Target, a bacterial DUF1653 domain-containing protein: MNKDLTTTPSITSGRYRHYKGSDYEVFGLVRHSETEEWLVHYRTLYGDFSHWVRPYAMFTEEVVIDGVAQPRFALINDEAVIINDQ

Starting design, an 86-residue minibinder: SNPFDATLLSRVGDTITVEVTDKNGKTYTATVIFPEEDANDAVAATVDGVTINFLREDGKLPVWMDEPYEDEDDDPMIYKMQELEL

Folding the sequences together gives this model.
């Protein structure tokens, strides 16, 4: 187990699914130079494919839907493409 | 639709000036000094109590206001960026 005592948060870049079903691409974290807040930089994979930021805590939090806790944004498993799906 | 519009007014060396128009039609003119060596940070200017934020990304200038996108349904889109060409 990797115990990391640094104050720098981490996030896995890649494709995420919001609990309402929409998909997003996460690029990484940026630090706000004035507030020192960490923000997740991502973009929509739908509509206008626009770029967004939100506080790290808000991106990584869980939501409770019908009594079940789940991630607000869940990393989509980046598996190799399965071509033999007949 | 976008919650605001942004237009690049000038770029003279590292000094960048933009005009931002909020959803209510009010305009803000923000000027920052944003050298390329600071590209990993967000740089901000506060105008009339509103913070306008800038990033550098691959020759573009993403800009956002610290005013959340209004959505009453647990909006996953907190701050929308407008990408300007440098």
């Amino acid at each position: 187990m990797n115990k990391d005592l640094t104050t720098t948060p981490s996030i896995t870049s890649g494709r995420y699914r919001h609990y309402k079903g929409s998909d997003y691409e996460v690029f990484g974290l940026v630090r706000h130079s004035e507030t020192e807040e960490w923000l997740v930089h991502y973009r929509t994979l739908y509509g206008d494919f626009s770029h967004w930021v939100r506080p790290y805590a808000m991106f990584t939090e869980e939501v409770v839907i019908d009594g079940v806790a789940q991630p607000r944004f869940a990393l989509i498993n980046d598996e190799a493409v399965i071509i033999n799906d007949q | 639709s976008n919650p605001f519009d942004a237009t690049l007014l000038s770029r003279v060396g590292d000094t960048i000036t933009v005009e931002v128009t909020d959803k209510n039609g009010k305009t803000y003119t923000a000027t920052v000094i944003f050298p390329e060596e600071d590209a990993n940070d967000a740089v901000a200017a506060t105008v009339d109590g509103v913070t306008i934020n800038f990033l550098r990304e691959d020759g573009k200038l993403p800009v956002w206001m610290d005013e959340p996108y209004e959505d009453e349904d647990d909006d996953p889109m907190i701050y929308k960026m407008q990408e300007l060409e440098l």

The site lay mostly on the target's strands and neighboring loops. It included the stretches from Val30 to Glu34 and from His51 to Arg54, nonpolar side chains such as Phe27, Leu39 and Met58, and charged ones such as Asp48 and Arg72. All structures were predicted, and all changes in binding were computed from them rather than measured.

Round 1 put p.Trp64His in a strand of the binder and p.Tyr79His in a loop. With these replacements, the binder was predicted to hold the target less firmly. Both exchanged a large aromatic side chain for a smaller, more polar ring, but neither design could be placed reliably on the target, so contacts offered no explanation. The starting design remained the incumbent, the best design so far.

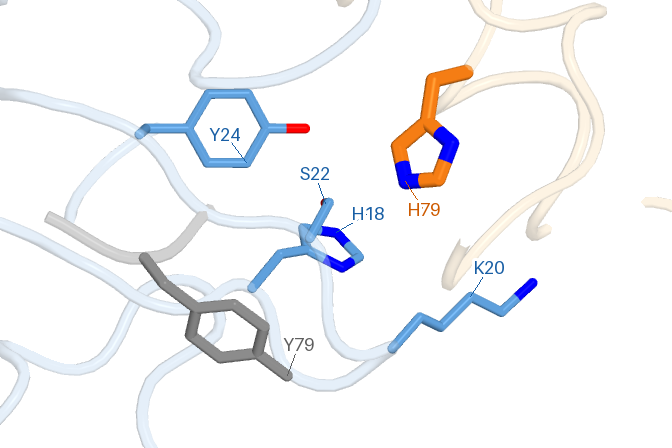
p.Tyr79His with the old binder overlaid on the new pose, showing the old side chain in gray, the new in orange, and target His18, Lys20, Ser22 and Tyr24 in blue. These views use one predicted model apiece and draw its polar contacts as dashes; only those that persist from model to model count as bonds in the text.

Round 2 paired p.Asp41Tyr with p.Leu55Gln, and the predicted consequence for complex formation was a gain. The binder now took a defined position. Its strand residue Gln55 lay against target Val30 and hydrogen-bonded to the backbone of target Arg31, which a leucine side chain cannot do. Binder Tyr41, in a loop, found no lasting partner, although the round did not separate the two effects. Both replacements were carried forward.

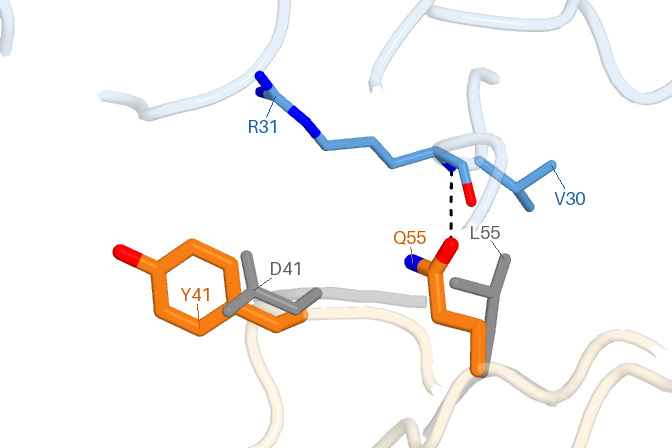
p.Leu55Gln and p.Asp41Tyr with target Val30 and Arg31, the old binder overlaid on the new pose.

Round 3 tried p.Thr51His and p.Trp64His, both in strands: computed to be strongly unfavorable. Binder Thr51 had only grazed target Glu34, whereas Trp64 had nestled among target Val30, His32, Leu39 and Val53. The variant had no dependable placement and was dropped. Histidine may have been too small and polar for that largely nonpolar patch, but it was never tried alone.

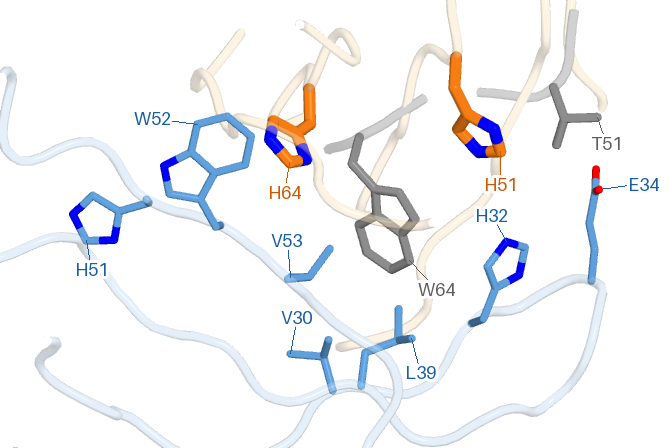
p.Trp64His and p.Thr51His with target residues including Val30, His32, Glu34, Leu39 and Val53.

Round 4's p.Tyr79Gly came out a heavy loser for predicted binding. In the incumbent, this loop tyrosine rested on target Val53 and shared a backbone hydrogen bond with it. Glycine could in principle keep the bond, yet the model no longer settled on a complex. Removing the ring and loosening the backbone probably both contributed, and Tyr79 stayed.

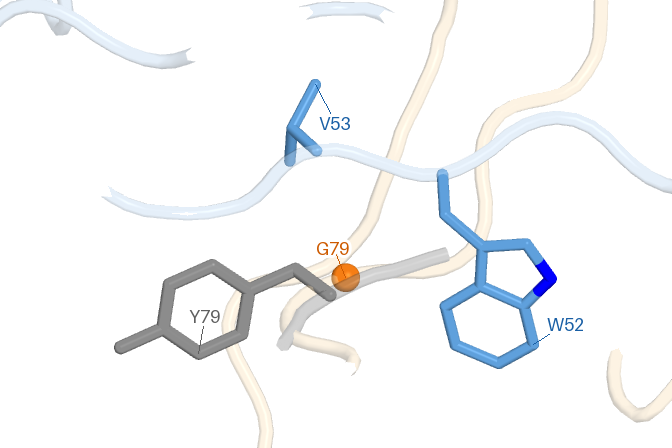
p.Tyr79Gly beside target Trp52 and Val53.

With p.Asn53Tyr and p.Asp73Ile in round 5, the binder was predicted to hold the target far less firmly. Its strand residue Asn53 had hydrogen-bonded to target Ser33, and its loop residue Asp73 to target His18 and Tyr24. The variant's position was uncertain, and it was set aside. A bulky ring and a nonpolar side chain may have suited those polar partners poorly, though either could have caused most of the loss.

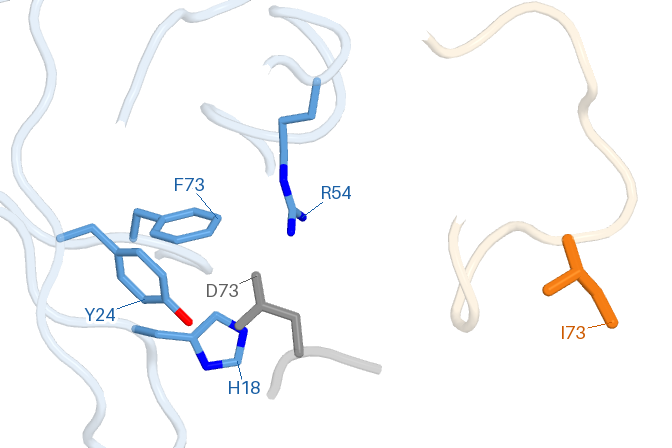
p.Asp73Ile with target His18, Tyr24, Arg54 and Phe73, the variant overlaid on the earlier pose.

Round 6 introduced p.Tyr69Asn, and the modelled consequence was a large loss of binding. The binder's loop tyrosine had leaned on target Trp52, and without it no reliable pose emerged. A short amide presumably could not supply the broad surface that an aromatic ring offers a tryptophan. The incumbent stood.

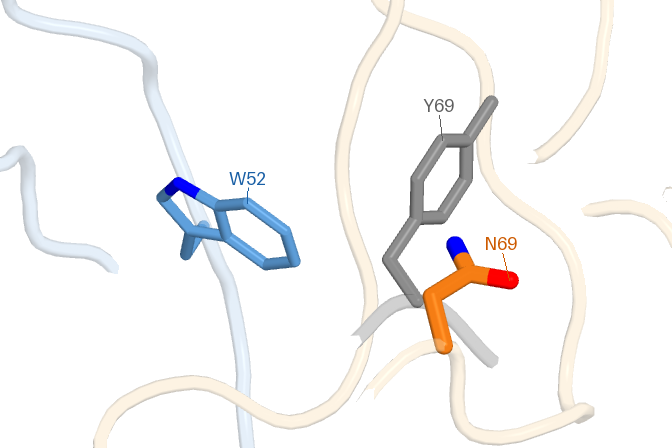
p.Tyr69Asn beside target Trp52.

Round 7 tried p.Asp66Glu in a loop: computed to be unfavorable. Binder Asp66 had hydrogen-bonded to target His32 while sitting near the like charge of target Glu34. Glutamate's extra methylene might have spoiled that bond or worsened the repulsion, but the variant was too uncertainly placed to tell. Aspartate was retained.

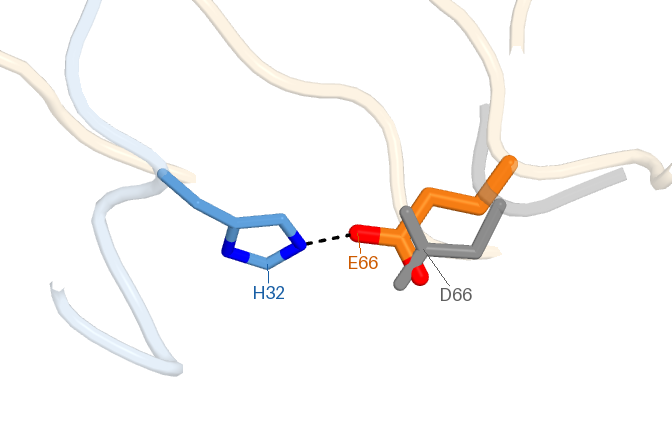
p.Asp66Glu beside target His32.

Round 8's p.Lys80Asn was a loser for predicted binding by a wide margin. The loop lysine had lain against target Trp52, and the variant lacked a convincing pose. Lysine carries a long hydrocarbon stem that can cover an aromatic face, and asparagine probably lacked the reach to do likewise. The binder kept Lys80.

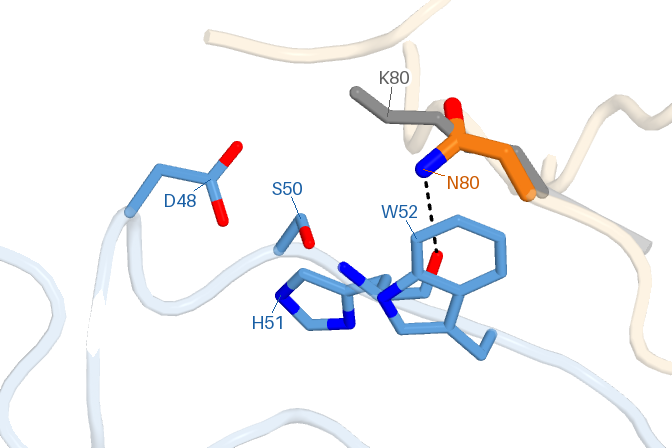
p.Lys80Asn with target Asp48, Ser50, His51 and Trp52.

With p.Glu57Phe and p.Met77Gly in round 9, the binder was predicted to hold the target far more firmly. Its strand residue Glu57 had only brushed target Leu29 and Val30, while Phe57 packed against the rings of target Phe27, His41 and His51. In the binder's loop, Met77 had touched target Met58, and Gly77 merely skimmed target Arg54.

Elsewhere, backbone hydrogen bonds formed from binder Asn40 to target Arg31 and from binder Ala42 to target Arg31 and Ser33. In exchange, binder Gln55 lost its bond to target Arg31, and binder Ala42 and Trp64 stopped packing against target Ser33 and Val30, respectively. The aromatic cluster and backbone pairing plausibly outweighed those losses, though neither replacement was tested alone. This variant became the incumbent.

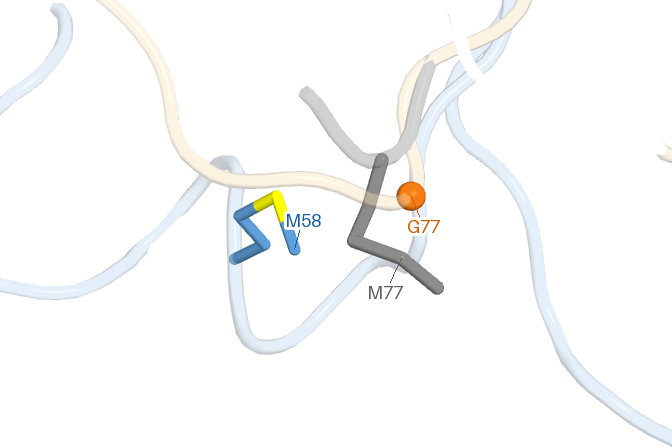
p.Met77Gly beside target Met58.

Round 10 combined p.Ala42Phe with p.Phe57Ile, and the predicted consequence for complex formation was a large loss. The binder's strand residue Ala42 had fitted against target His32 while pairing with the backbone on either side. Phe42 touched target Arg31 and Ser33 without those bonds, and Ile57 left the aromatic cluster, scarcely reaching target Leu29 and Val30. The whole binder shifted, and its Asn40 also lost its backbone bond. Excess bulk at 42 and the missing ring at 57 were both plausible causes, and neither replacement was kept.

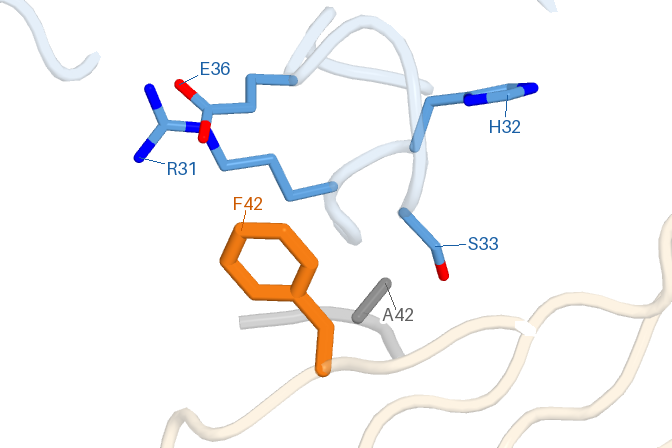
p.Ala42Phe with target Arg31, His32, Ser33 and Glu36, the old binder overlaid on the new pose.

Round 11 tried p.Pro62Leu: computed to be favorable. The proline had made no consistent contact, whereas leucine reached target His41 and His51, which binder Phe57 also touched. Binder Met81 gave up its contact with target His41. Leucine probably filled out the packing around the histidines, and it may also have suited the binder's strand better, since proline lacks a backbone NH. The replacement joined the incumbent.

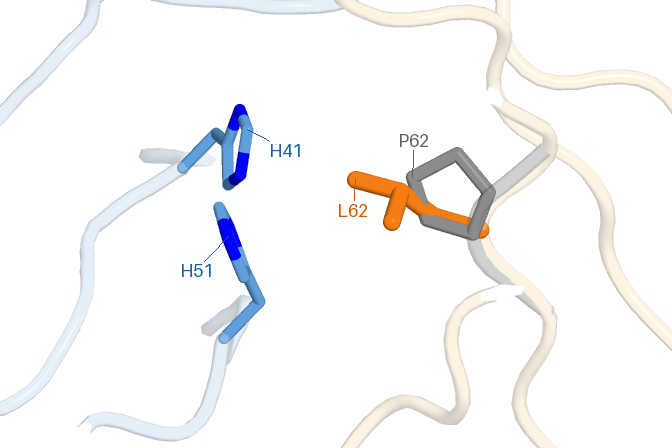
p.Pro62Leu beside target His41 and His51.

Round 12's loop pair, p.Asp74Gly and p.Met81Val, was a heavy loser for modelled binding. Gly74 gave up a salt bridge to target Arg72, against which binder Asp75 now packed. Val81 kept methionine's backbone bond to target His51 and its contacts with target His51, Trp52 and Val53. However, binder Gln55 lost its bond to target His41, and binder Phe57 and Lys80 parted from target His51 and Ser50, respectively. The branched valine may have disturbed its neighbors, but its own contacts did not explain the drop. The incumbent was unchanged.

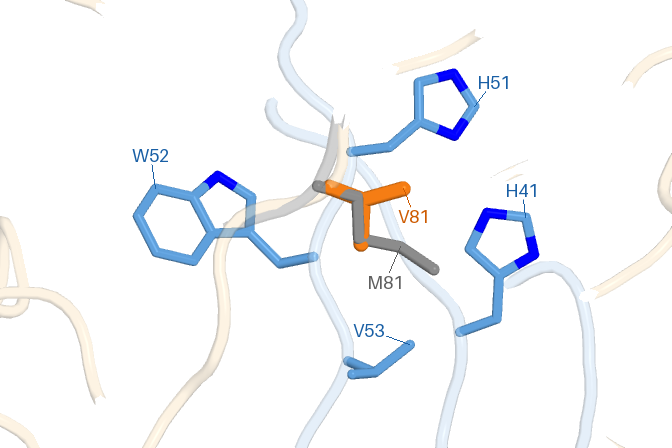
p.Met81Val with target His41, His51, Trp52 and Val53.

With p.Tyr41Asn and p.Ala42Asn in round 13, the binder was expected to hold the target less firmly. By then its Tyr41 lay against target Arg31 and Ser33, contacts that Asn41 did not maintain. Asn42 touched target Val30, but the backbone pairing through binder positions 40 and 42 disappeared. New contacts from binder Thr51 to target Glu34 and from binder Asp66 to target His32 apparently did not compensate, and the pair was discarded.

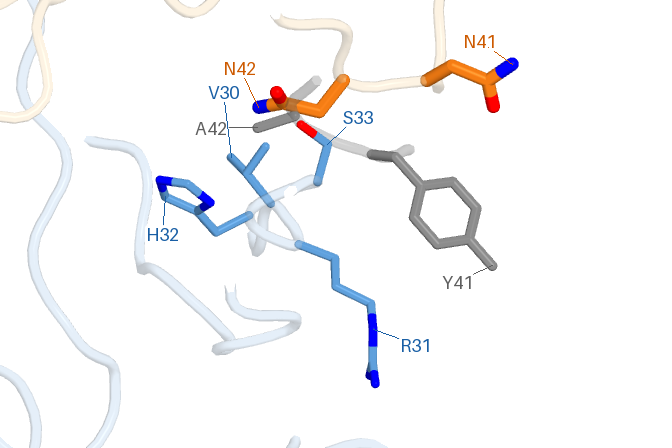
p.Ala42Asn and p.Tyr41Asn with target Val30, Arg31, His32 and Ser33.

Round 14 made the strand replacements p.Phe57Leu and p.Glu83Asp, and the computed consequence was a large loss of binding. Leu57 no longer reached target Phe27 and only grazed target His41 and His51. Asp83, shorter than glutamate, lost its contact with target His51. Both thinned the packing around the same histidine, a likely reason for the result, and neither went forward.

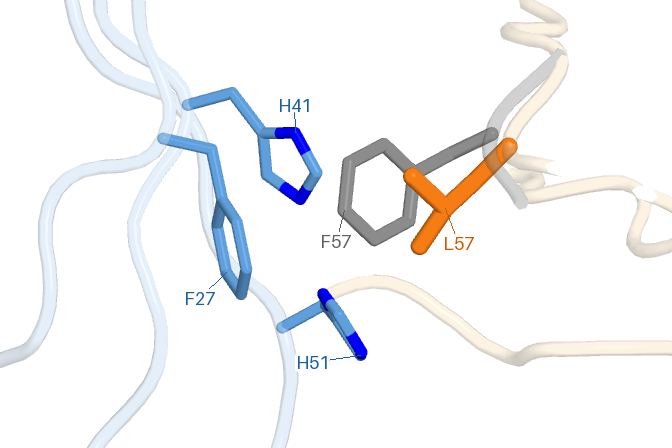
p.Phe57Leu with target Phe27, His41 and His51.

Round 15 tried p.Asn40Tyr and p.Leu62Val: predicted to be strongly unfavorable. Tyr40 preserved the loop's backbone bond to target Arg31, but Val62 fell short of target His41 and hardly met target His51. Binder Met81 regained target His41, and the backbones of binder Glu72 and Asp75 bonded to target Lys20 and Arg54, respectively. The contacts pointed to the shorter side chain at 62, without excluding a cost from Tyr40. The incumbent stayed.

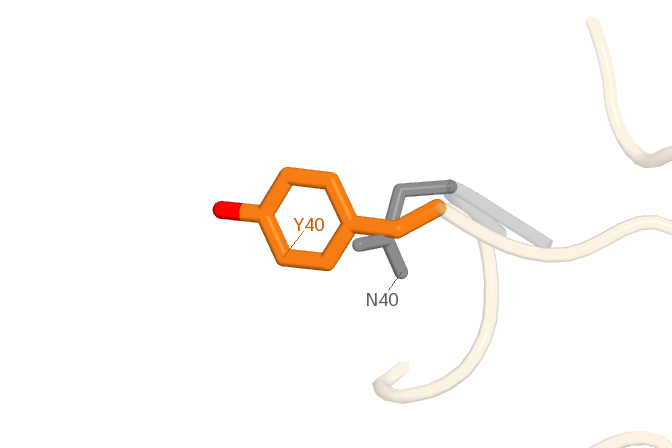
p.Asn40Tyr, with no target residue near enough to be drawn.

Round 16's p.Asp74Gly and p.Ile78Pro came out about neutral for predicted binding. The salt bridge to target Arg72 again gave way to packing by binder Asp75. In the same loop, Pro78 kept isoleucine's contact with target Arg54 and traded target Met58 for Trp52, while binder Glu83 left target His51. The result suggested that the salt bridge was dispensable and that valine had been the costlier change in round 12, unless proline compensated here. The pair was not adopted.

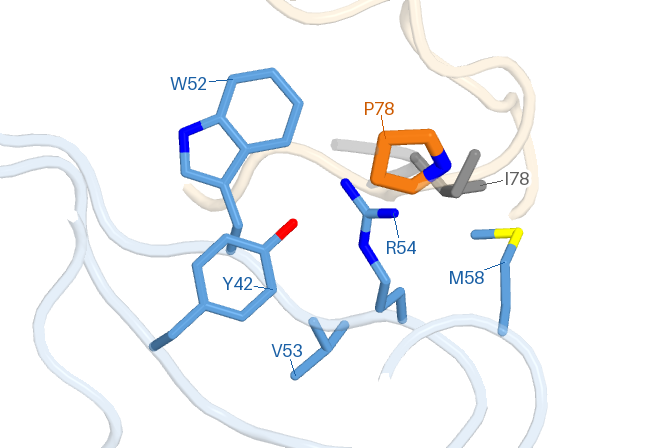
p.Ile78Pro with target Tyr42, Trp52, Val53, Arg54 and Met58.

With p.Asp73Trp in round 17, the binder was predicted to hold the target about as firmly as before. Binder Asp73 no longer made the hydrogen bonds described in round 5 and only brushed target Lys20. Tryptophan lay against that lysine and added a backbone hydrogen bond to it, while binder Ile78 lost target Met58. These changes may have offset each other, and the incumbent was retained.

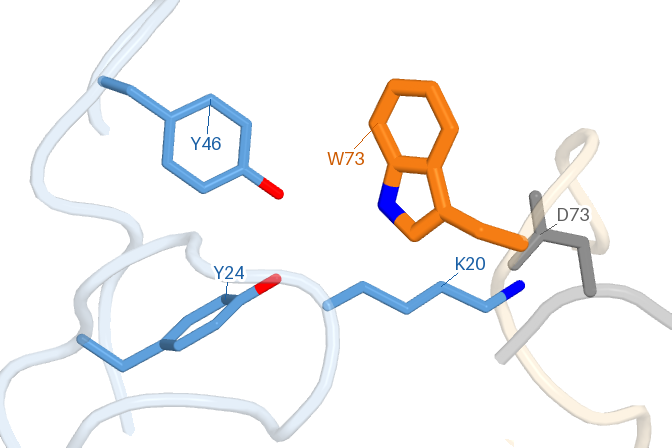
p.Asp73Trp with target Lys20, Tyr24 and Tyr46.

The best design overall was the one from round 11, carrying p.Asp41Tyr, p.Leu55Gln, p.Glu57Phe, p.Pro62Leu and p.Met77Gly. Its predicted binding was far better than the starting design's, and its interface was modelled with confidence.

Final design: SNPFDATLLSRVGDTITVEVTDKNGKTYTATVIFPEEDANYAVAATVDGVTINFQRFDGKLLVWMDEPYEDEDDDPGIYKMQELEL

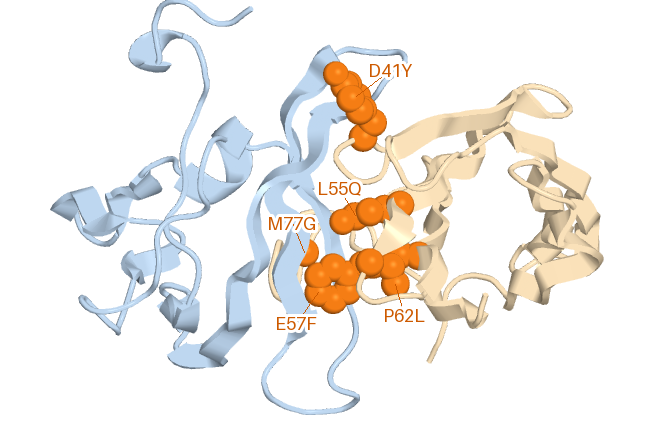
The whole final complex, with the target in pale blue, the binder in pale orange, and side chains that differ from the start as orange spheres.

The predictions favored a binder that paired with the target's backbone in two places. Binder Asn40 and Ala42 bonded along target Arg31 to Ser33, with a small side chain at 42 and a ring at 41. Binder Tyr79 and Met81 bonded to target Val53 and His51, respectively, and covered that strand with large side chains.

Around these anchors, the predictions favored an aromatic ring at binder position 57 and leucine's reach at 62, both against target His41 and His51, with glutamine at 55 supplying a hydrogen bond. They also favored tryptophan at 64 over target Leu39 and Val53, and tyrosine at 69 and a long lysine at 80 against target Trp52. Binder positions 73, 74 and 78 appeared more tolerant in the final design.

The clearest replacements to avoid, each tested alone, were glycine at binder position 79, asparagine at 69 or 80 and glutamate at 66, and proline at 62 was also disfavored. Paired replacements argued less directly against larger residues at 42, aliphatic ones at 57, histidine at 64 and valine at 62 or 81.